# A helical minibinder on a Thorarchaeota SH3 domain-containing protein

The surface covered by the binder was a patch of strands and loops, with nonpolar side chains flanked by charged ones, together with the target's C-terminal tail. The target was an SH3 domain-containing protein from Candidatus Thorarchaeota, and the binder had 63 residues in three helices. Every structure and binding outcome described here was computed, not measured.

Target sequence: MKIAKVLKSHESEILKTLVLKKGEQLEGQEKETRWDGWLWCRTKAGVDGWVPKSYLEPLSEPRQYHLLQDYTSKELKVQPGDEVMVLIEESGWAWARSPMGEEGWVPLENLADVKTQPESVPDLTK

Starting binder: SMTLKEFIEKLREKFKEKGGEENLDKFDALFDKVFAPDQEFDDEVAASAYFVYRFLLRKVKEQ

Predicted structure:
Amino acid sequence: MKIAKVLKSHESEILKTLVLKKGEQLEGQEKETRWDGWLWCRTKAGVDGWVPKSYLEPLSEPRQYHLLQDYTSKELKVQPGDEVMVLIEESGWAWARSPMGEEGWVPLENLADVKTQPESVPDLTK
Amino acid sequence: SMTLKEFIEKLREKFKEKGGEENLDKFDALFDKVFAPDQEFDDEVAASAYFVYRFLLRKVKEQ
């Protein structure tokens, strides 16, 4: 189990969230950003957003990509002192879960160093 | 083997003991929000349930 404390608040600045299914075709282009490993993509419905390059497979057509897994660009709103469960680390971001059950992306720089927590889940089968 | 429901019930008993019976409504409300009743039970879900339990226990003890 990986738990991180939030050092710096994070709130999404993007009005629309990508919600995509594995196999969906996207148009993508390189766009200047601080975060290596992300591609600026557009859906057939015209929604723009960042997608991890590791989730994309280039097609033979220029600027066309196939999505390799379900993906959302949803970001998690957090405040200093919060704790989150880090599920995935991707290209400077964490996909995290709050104790209230909400999931989303948070920049790793906004979190304390993510480490495997030594606290084990107690055996309650007895 | 144990179901998620059974695991949550055991966490609930520990929460009653350590966090007080008067706070059980908070436990129930949060766990009903976060976990589905038929959710598959595996090690990740167990870790998530324990994370939520620890969070709530700390919150009620900080008063």

The binder's third helix lay across target Ile3, Met85 and Pro99, its second met Met100, and its first met Leu124 in the tail. Each round made substitutions in the parent, the best binder up to that point.

## 1. Position 54

Arginine 54, which formed a salt bridge with target Glu119, was changed to lysine. With this substitution, the target was predicted to be held about equally tightly, and the parent stayed. Lys54 only grazed Glu119, suggesting that the bridge contributed little.

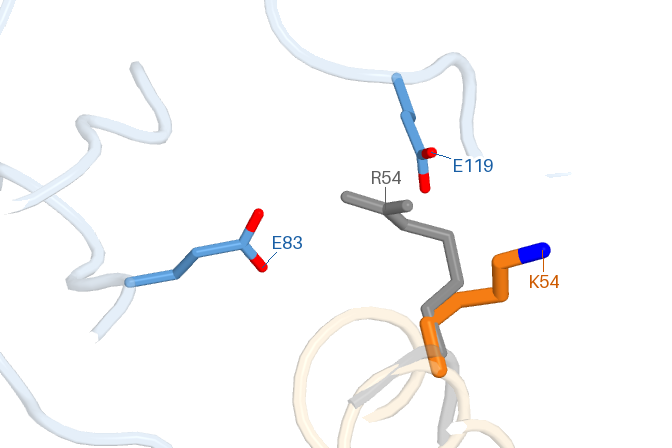
Arginine 54 (gray) to lysine (orange), with target Glu83 and Glu119 (blue). Only one of the repeated predictions is pictured each time, with dashes for its possible hydrogen bonds; the description keeps to bonds found in a majority of the models.

## 2. Position 55

Phenylalanine 55 rested against target Pro99 and Met100. Changing it to tryptophan improved predicted binding, and the variant became the parent. Trp55 met the same residues, so its broader ring may simply have covered them better.

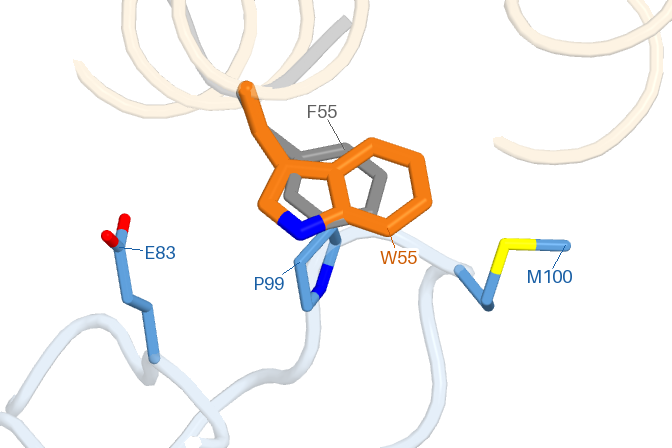
Phenylalanine 55 to tryptophan, with target Glu83, Pro99 and Met100.

## 3. Position 48

Serine 48, which touched target Met85 and hydrogen-bonded to Arg97, became isoleucine. Predicted affinity was lower than the parent's. Ile48 contacted target Met1, Met85 and Arg97, but the hydrogen bond disappeared, as did binder Glu44's salt bridge to Arg97 and contacts from binder Val34 and Ala47. The branched side chain perhaps displaced its neighbours.

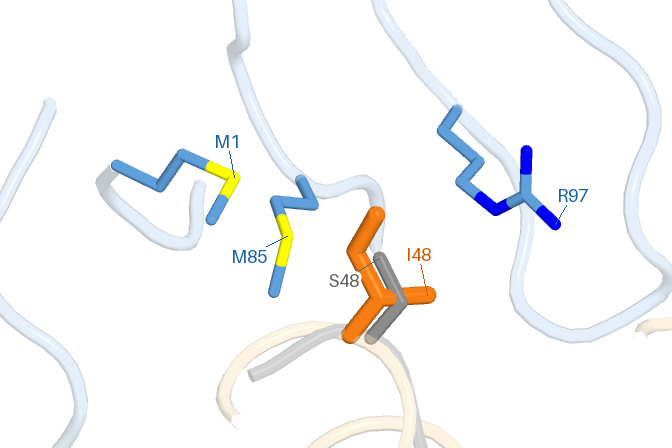
Serine 48 to isoleucine, with target Met1, Met85 and Arg97.

## 4. Positions 48 and 53

Serine 48, still beside target Met85 and Arg97, went to phenylalanine, and tyrosine 53, which had no lasting target contact, also went to phenylalanine. The pair made a better predicted binder and was carried forward. Phe48 lay against target Met85, Arg97 and Ser98, while Phe53 stayed out of contact. A flat ring plausibly suited the methionine and arginine, though neither substitution was tested alone.

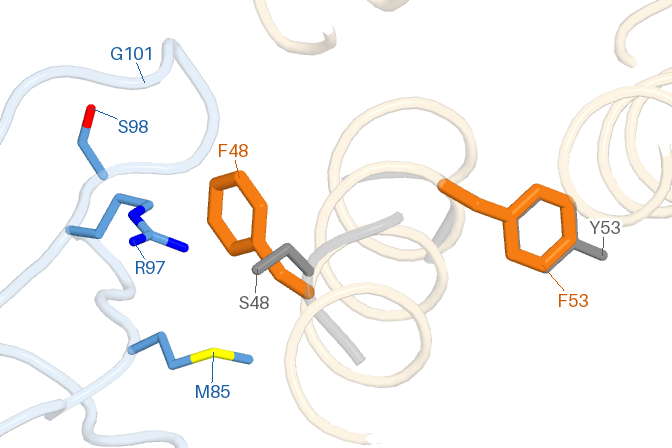
Serine 48 and tyrosine 53 to phenylalanine, with target Met85, Arg97, Ser98 and Gly101.

## 5. Positions 10, 44 and 51

Lysine 10 became proline, glutamate 44 alanine, and phenylalanine 51 aspartate. Lys10 had touched target Leu124; Glu44 had touched Met1 and paired with Arg97; Phe51 had nestled among Ile3, Glu83, Val84, Met85 and Pro99. The variant was predicted to underperform the parent badly and could not be placed reliably. A proline within a helix, a lost salt bridge or a charge in a largely nonpolar pocket could each have contributed.

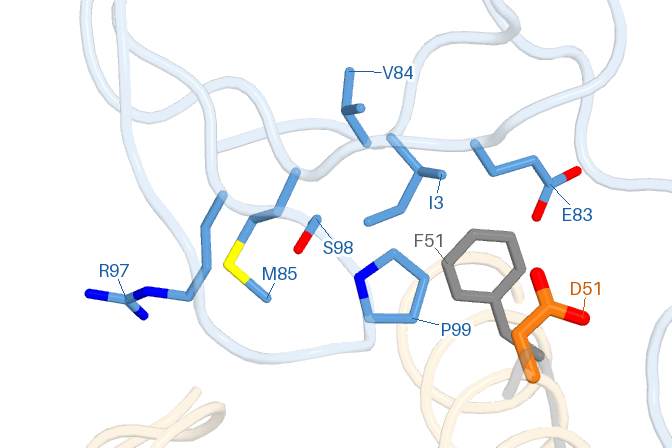
Phenylalanine 51 to aspartate, with target Ile3, Glu83, Val84, Met85 and Pro99.

## 6. Position 46

Alanine 46, which brushed target Val121, was changed to serine. The variant likely lost heavily on predicted binding, and its position on the target was uncertain. So faint a contact did not explain this; serine may have disturbed the binder's own helix or core.

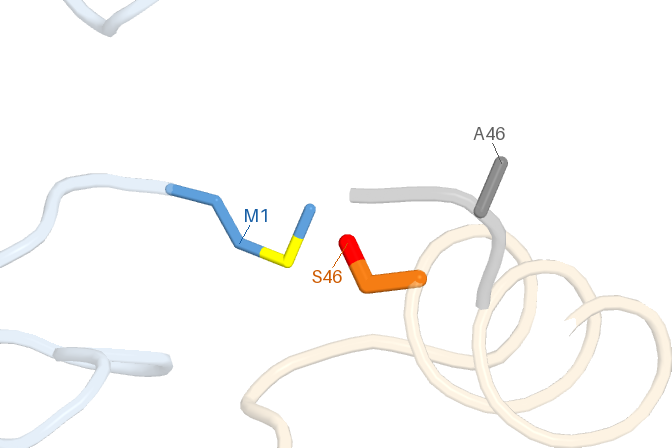
Alanine 46 to serine, overlaid on the parent's pose, with target Met1.

## 7. Positions 7, 48 and 58

Phenylalanine 7 became histidine, phenylalanine 48 tryptophan, and arginine 58 lysine. On the target, Phe7 had touched Val121 and Leu124, Phe48 had covered Met85, Arg97 and Ser98, and Arg58 had paired with Glu83. The target was expected to be held far more weakly. His7 lost Val121, Trp48 exchanged Ser98 for Gly101, and Lys58 kept the salt bridge. Polarity at 7 or bulk at 48 may have been responsible.

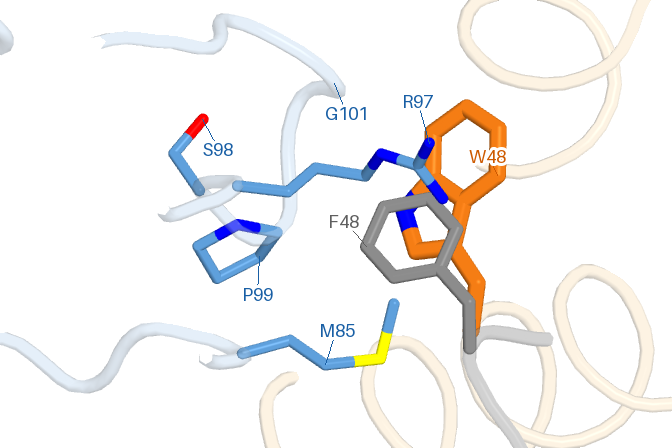
Phenylalanine 48 to tryptophan, with target Met85, Arg97, Ser98 and Gly101.

## 8. Positions 48 and 51

Phenylalanine 48, on target Met85, Arg97 and Ser98, went to methionine, and phenylalanine 51, in the pocket between Ile3 and Pro99, went to valine. Together they greatly worsened predicted binding. Met48 lost Ser98, and Val51 reached only Ile3 and Glu83. Salt bridges rearranged around target Asp82 and Glu83, but apparently could not make up for the missing rings.

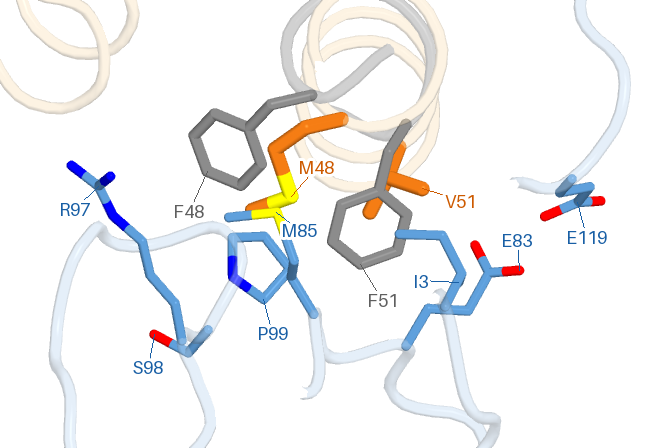
Phenylalanine 51 to valine and phenylalanine 48 to methionine, with target Ile3, Glu83, Met85 and Arg97.

## 9. Position 50

Tyrosine 50, which leaned on target Pro122, became asparagine. Computed affinity was similar, and the parent was retained. Asn50 only skimmed the tail, while binder Lys33, Glu44 and Phe48 gained contacts with target Met100, Leu87 and Pro99, respectively. The tyrosine was apparently dispensable, or these gains offset its loss.

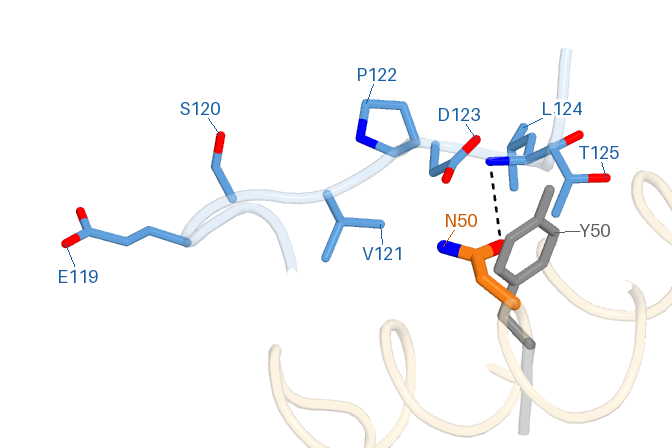
Tyrosine 50 to asparagine, with the target's tail from Glu119 to Thr125.

## 10. Positions 11 and 51

Leucine 11, against target Leu124, was changed to histidine, and phenylalanine 51, in its pocket, to isoleucine. The result was a poorer predicted binder, sitting in a shifted pose. His11 still touched Leu124, but binder Phe7 no longer did, and Ile51 missed target Val84 and Met85. Either a less filled pocket or a polar group beside Leu124 could have caused the decline.

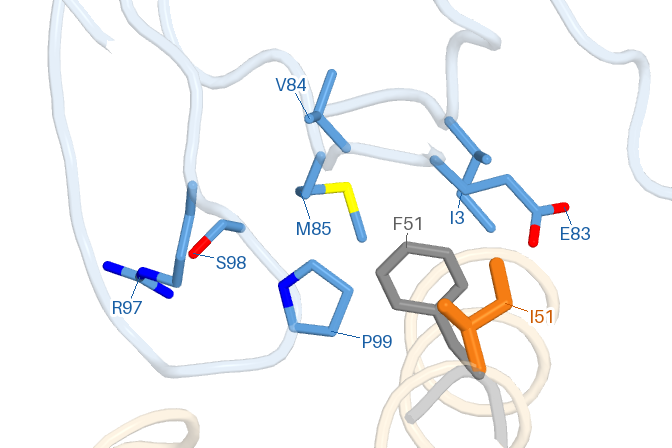
Phenylalanine 51 to isoleucine, with target Ile3, Glu83, Val84, Met85 and Pro99.

## 11. Positions 7 and 48

Phenylalanine 7, beside target Val121 and Leu124, became tyrosine, and phenylalanine 48, over Met85, Arg97 and Ser98, returned to serine. In the prediction, the variant underperformed the parent. Tyr7 kept only Leu124, and Ser48 offered only a hydrogen bond to Arg97. This was consistent with a useful ring at 48, although Tyr7 might have shared the blame.

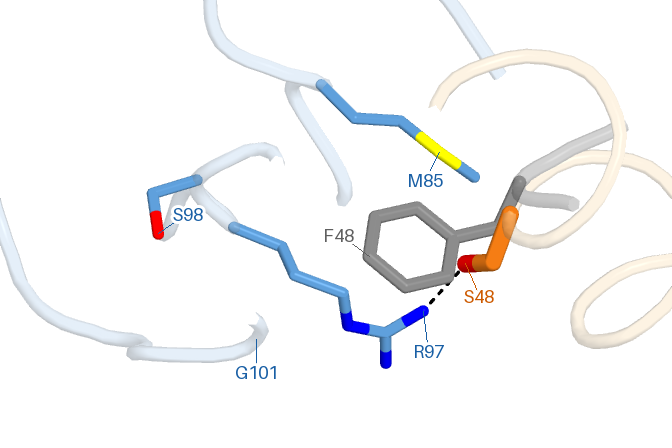
Phenylalanine 48 to serine, with target Met85, Arg97 and Ser98.

## 12. Positions 34, 39 and 50

Valine 34 became serine, glutamine 39 glutamate, and tyrosine 50 asparagine. Val34 had touched target Met100 and Gly101, Gln39 nothing consistently, and Tyr50 Pro122. The combination likely won on predicted binding and became the parent. Ser34 hydrogen-bonded to the backbone of target Pro99 and, through its own backbone, to Arg97, with which Glu39 formed a salt bridge. Asn50 hardly reached Leu124, and the neighbouring gains of round 9 recurred. Since Asn50 alone had been neutral, the new polar network was the probable source of improvement.

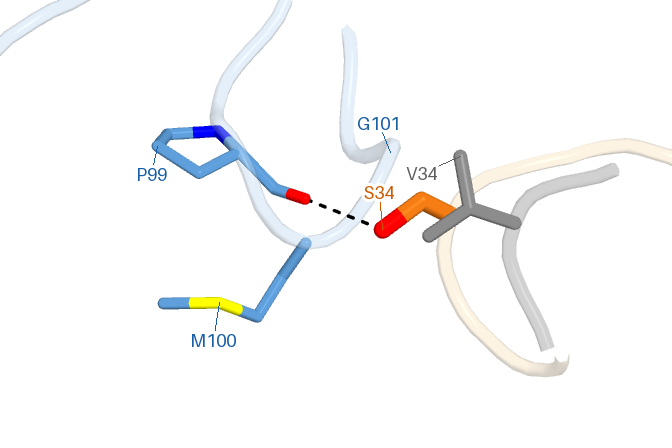
Valine 34 to serine, with target Pro99, Met100 and Gly101.

## 13. Positions 39 and 47

Glutamate 39, paired with target Arg97, went to valine, and alanine 47, against target Met1, went to glycine. The target was predicted to be held more weakly. Val39 made no lasting contact, and Gly47 only faint ones. Binder Glu44 took over the bridge to Arg97, but Ser34 lost its bond to that residue. Both the disrupted network and glycine's poor helix propensity were plausible costs.

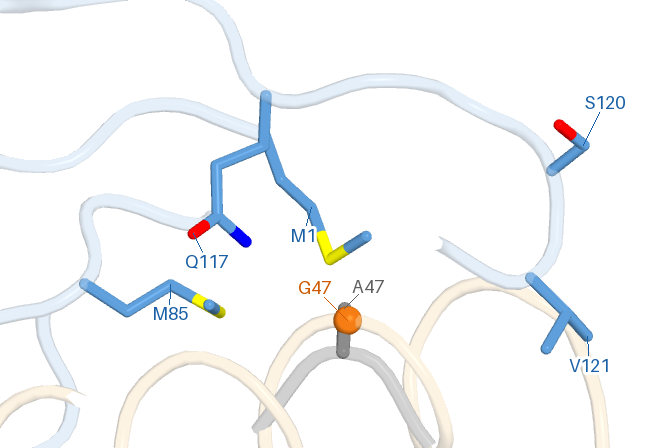
Alanine 47 to glycine, with target Met1, Met85 and Gln117.

## 14. Positions 48, 50 and 51

Phenylalanine 48 became leucine, asparagine 50 glutamine, and phenylalanine 51 tyrosine. The rings had covered the target from Ile3 and Met85 to Pro99, while Asn50 had grazed Leu124. These substitutions sharply worsened predicted binding, leaving no trustworthy pose. Losing the ring at 48 or burying a hydroxyl at 51 may have spoiled the fit.

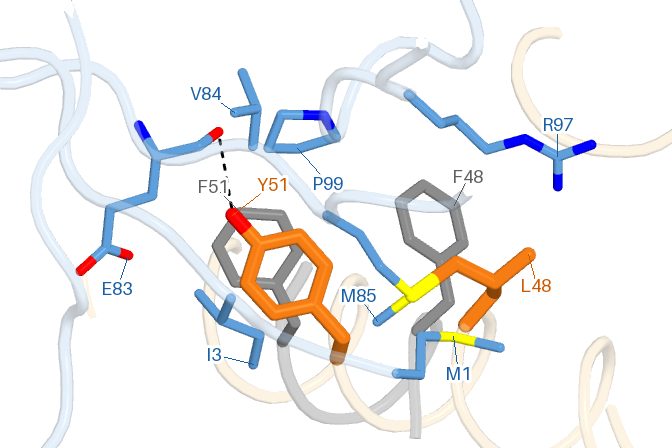
Phenylalanine 51 to tyrosine and phenylalanine 48 to leucine, with target Ile3, Met85, Arg97 and Pro99.

## 15. Position 34

Serine 34, hydrogen-bonded to target Arg97 and Pro99, reverted to valine. Predicted affinity was far lower. Val34 kept the backbone bond to Arg97 and touched Gly101, but lost the bond to Pro99, and binder Glu44, Ala47 and Phe48 each shed contact. This lone substitution showed that serine mattered in this parent, probably because its small side chain and hydroxyl suited the target's loop.

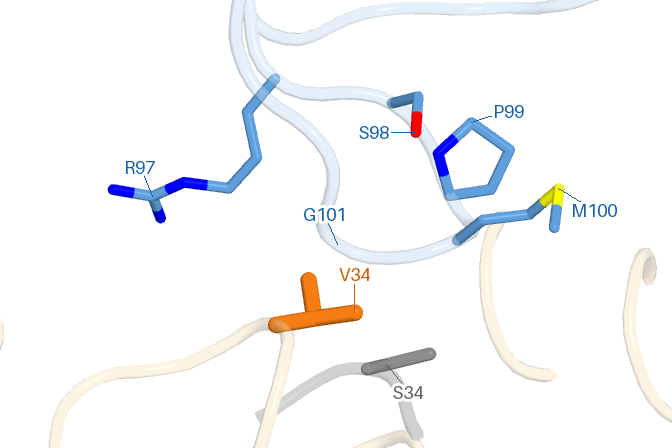
Serine 34 to valine, with target Arg97, Pro99 and Gly101.

## 16. Positions 33, 51 and 52

Lysine 33 became valine, phenylalanine 51 tyrosine, and valine 52 glutamate. Lys33 had touched target Met100, Phe51 its pocket, and Val52 Pro99. The variant was a far poorer predicted binder, with no dependable placement. Polar groups facing Pro99 were a plausible cause, though Tyr51 was again not tested alone.

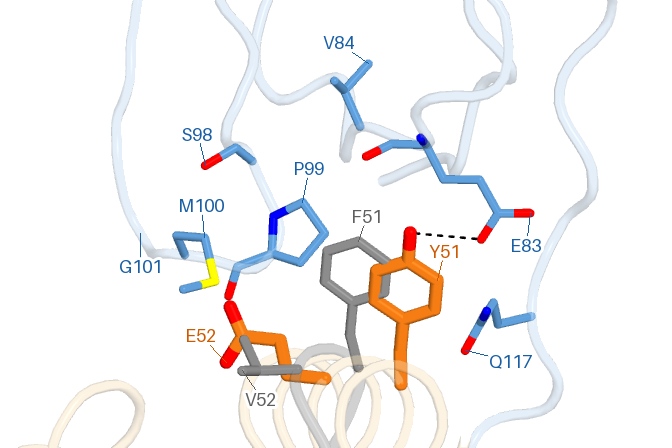
Phenylalanine 51 to tyrosine and valine 52 to glutamate, with target Glu83, Val84, Pro99 and Met100.

## 17. Positions 33 and 41

Lysine 33, against target Met100, went to tryptophan, and phenylalanine 41, a loop residue without sustained target contact, went to leucine. The variant fell far short of the parent in predicted binding. Trp33 still touched Met100 and Leu41 stayed out of contact, so the contacts offered no explanation.

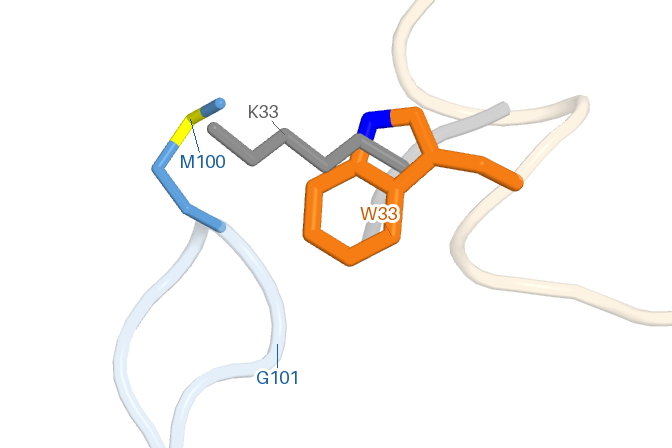
Lysine 33 to tryptophan, with target Met100 and Gly101.

## 18. Position 51

Phenylalanine 51, among target Ile3, Glu83, Val84, Met85 and Pro99, became methionine. It likely lost to the parent on predicted binding. Met51 reached the same residues, and new salt bridges formed to target Asp82 and Glu83, but Ser34's hydrogen bonds and Lys33's contact with Met100 vanished. A rigid ring may have positioned the whole binder better than a flexible chain.

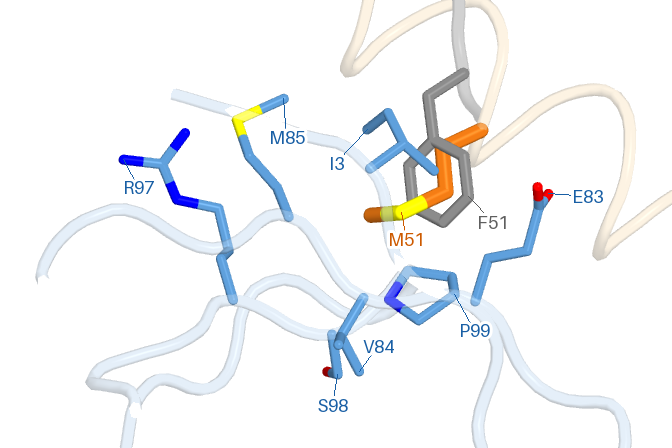
Phenylalanine 51 to methionine, with target Ile3, Glu83, Val84, Met85 and Pro99.

## What the predictions favored

The best design came from round 12 and carried Ser34, Glu39, Phe48, Asn50, Phe53 and Trp55. It was predicted to bind far better than the starting binder, with a confidently modelled interface.

Final binder: SMTLKEFIEKLREKFKEKGGEENLDKFDALFDKSFAPDEEFDDEVAAFANFVFRWLLRKVKEQ

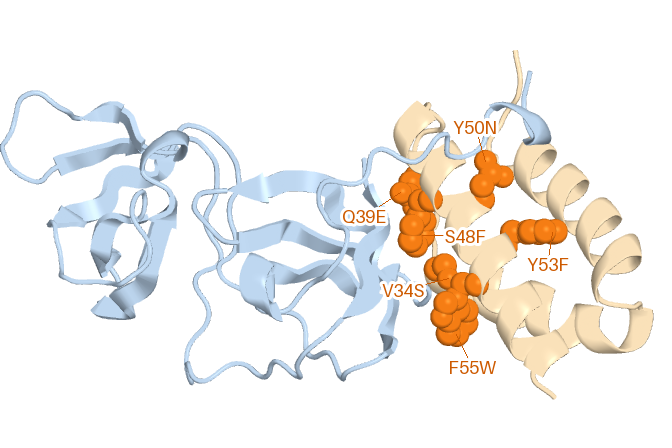
The final complex, with the target pale blue, the binder pale orange and the substituted side chains as orange spheres.

The predictions favored an aromatic face on the binder's third helix: Phe51 in the pocket of target Ile3, Glu83, Val84, Met85 and Pro99; Phe48 over Met85 and Arg97 through Pro99; and Trp55 against Pro99 and Glu83. Beside it they favored polar partners, with Ser34 bonding to the target's loop and, less certainly, Glu39 pairing with Arg97. Binder Phe7 and Leu11 on target Leu124, and Arg58 opposite Glu83, were retained but never tested alone. Binder positions 50 and 54 tolerated change.

The substitutions to avoid, by these predictions, were isoleucine at 48, methionine at 51, serine at 46 and, once the polar network had formed, valine at 34. More broadly, every variant that replaced Phe48 or Phe51 fared worse, although most carried other substitutions as well.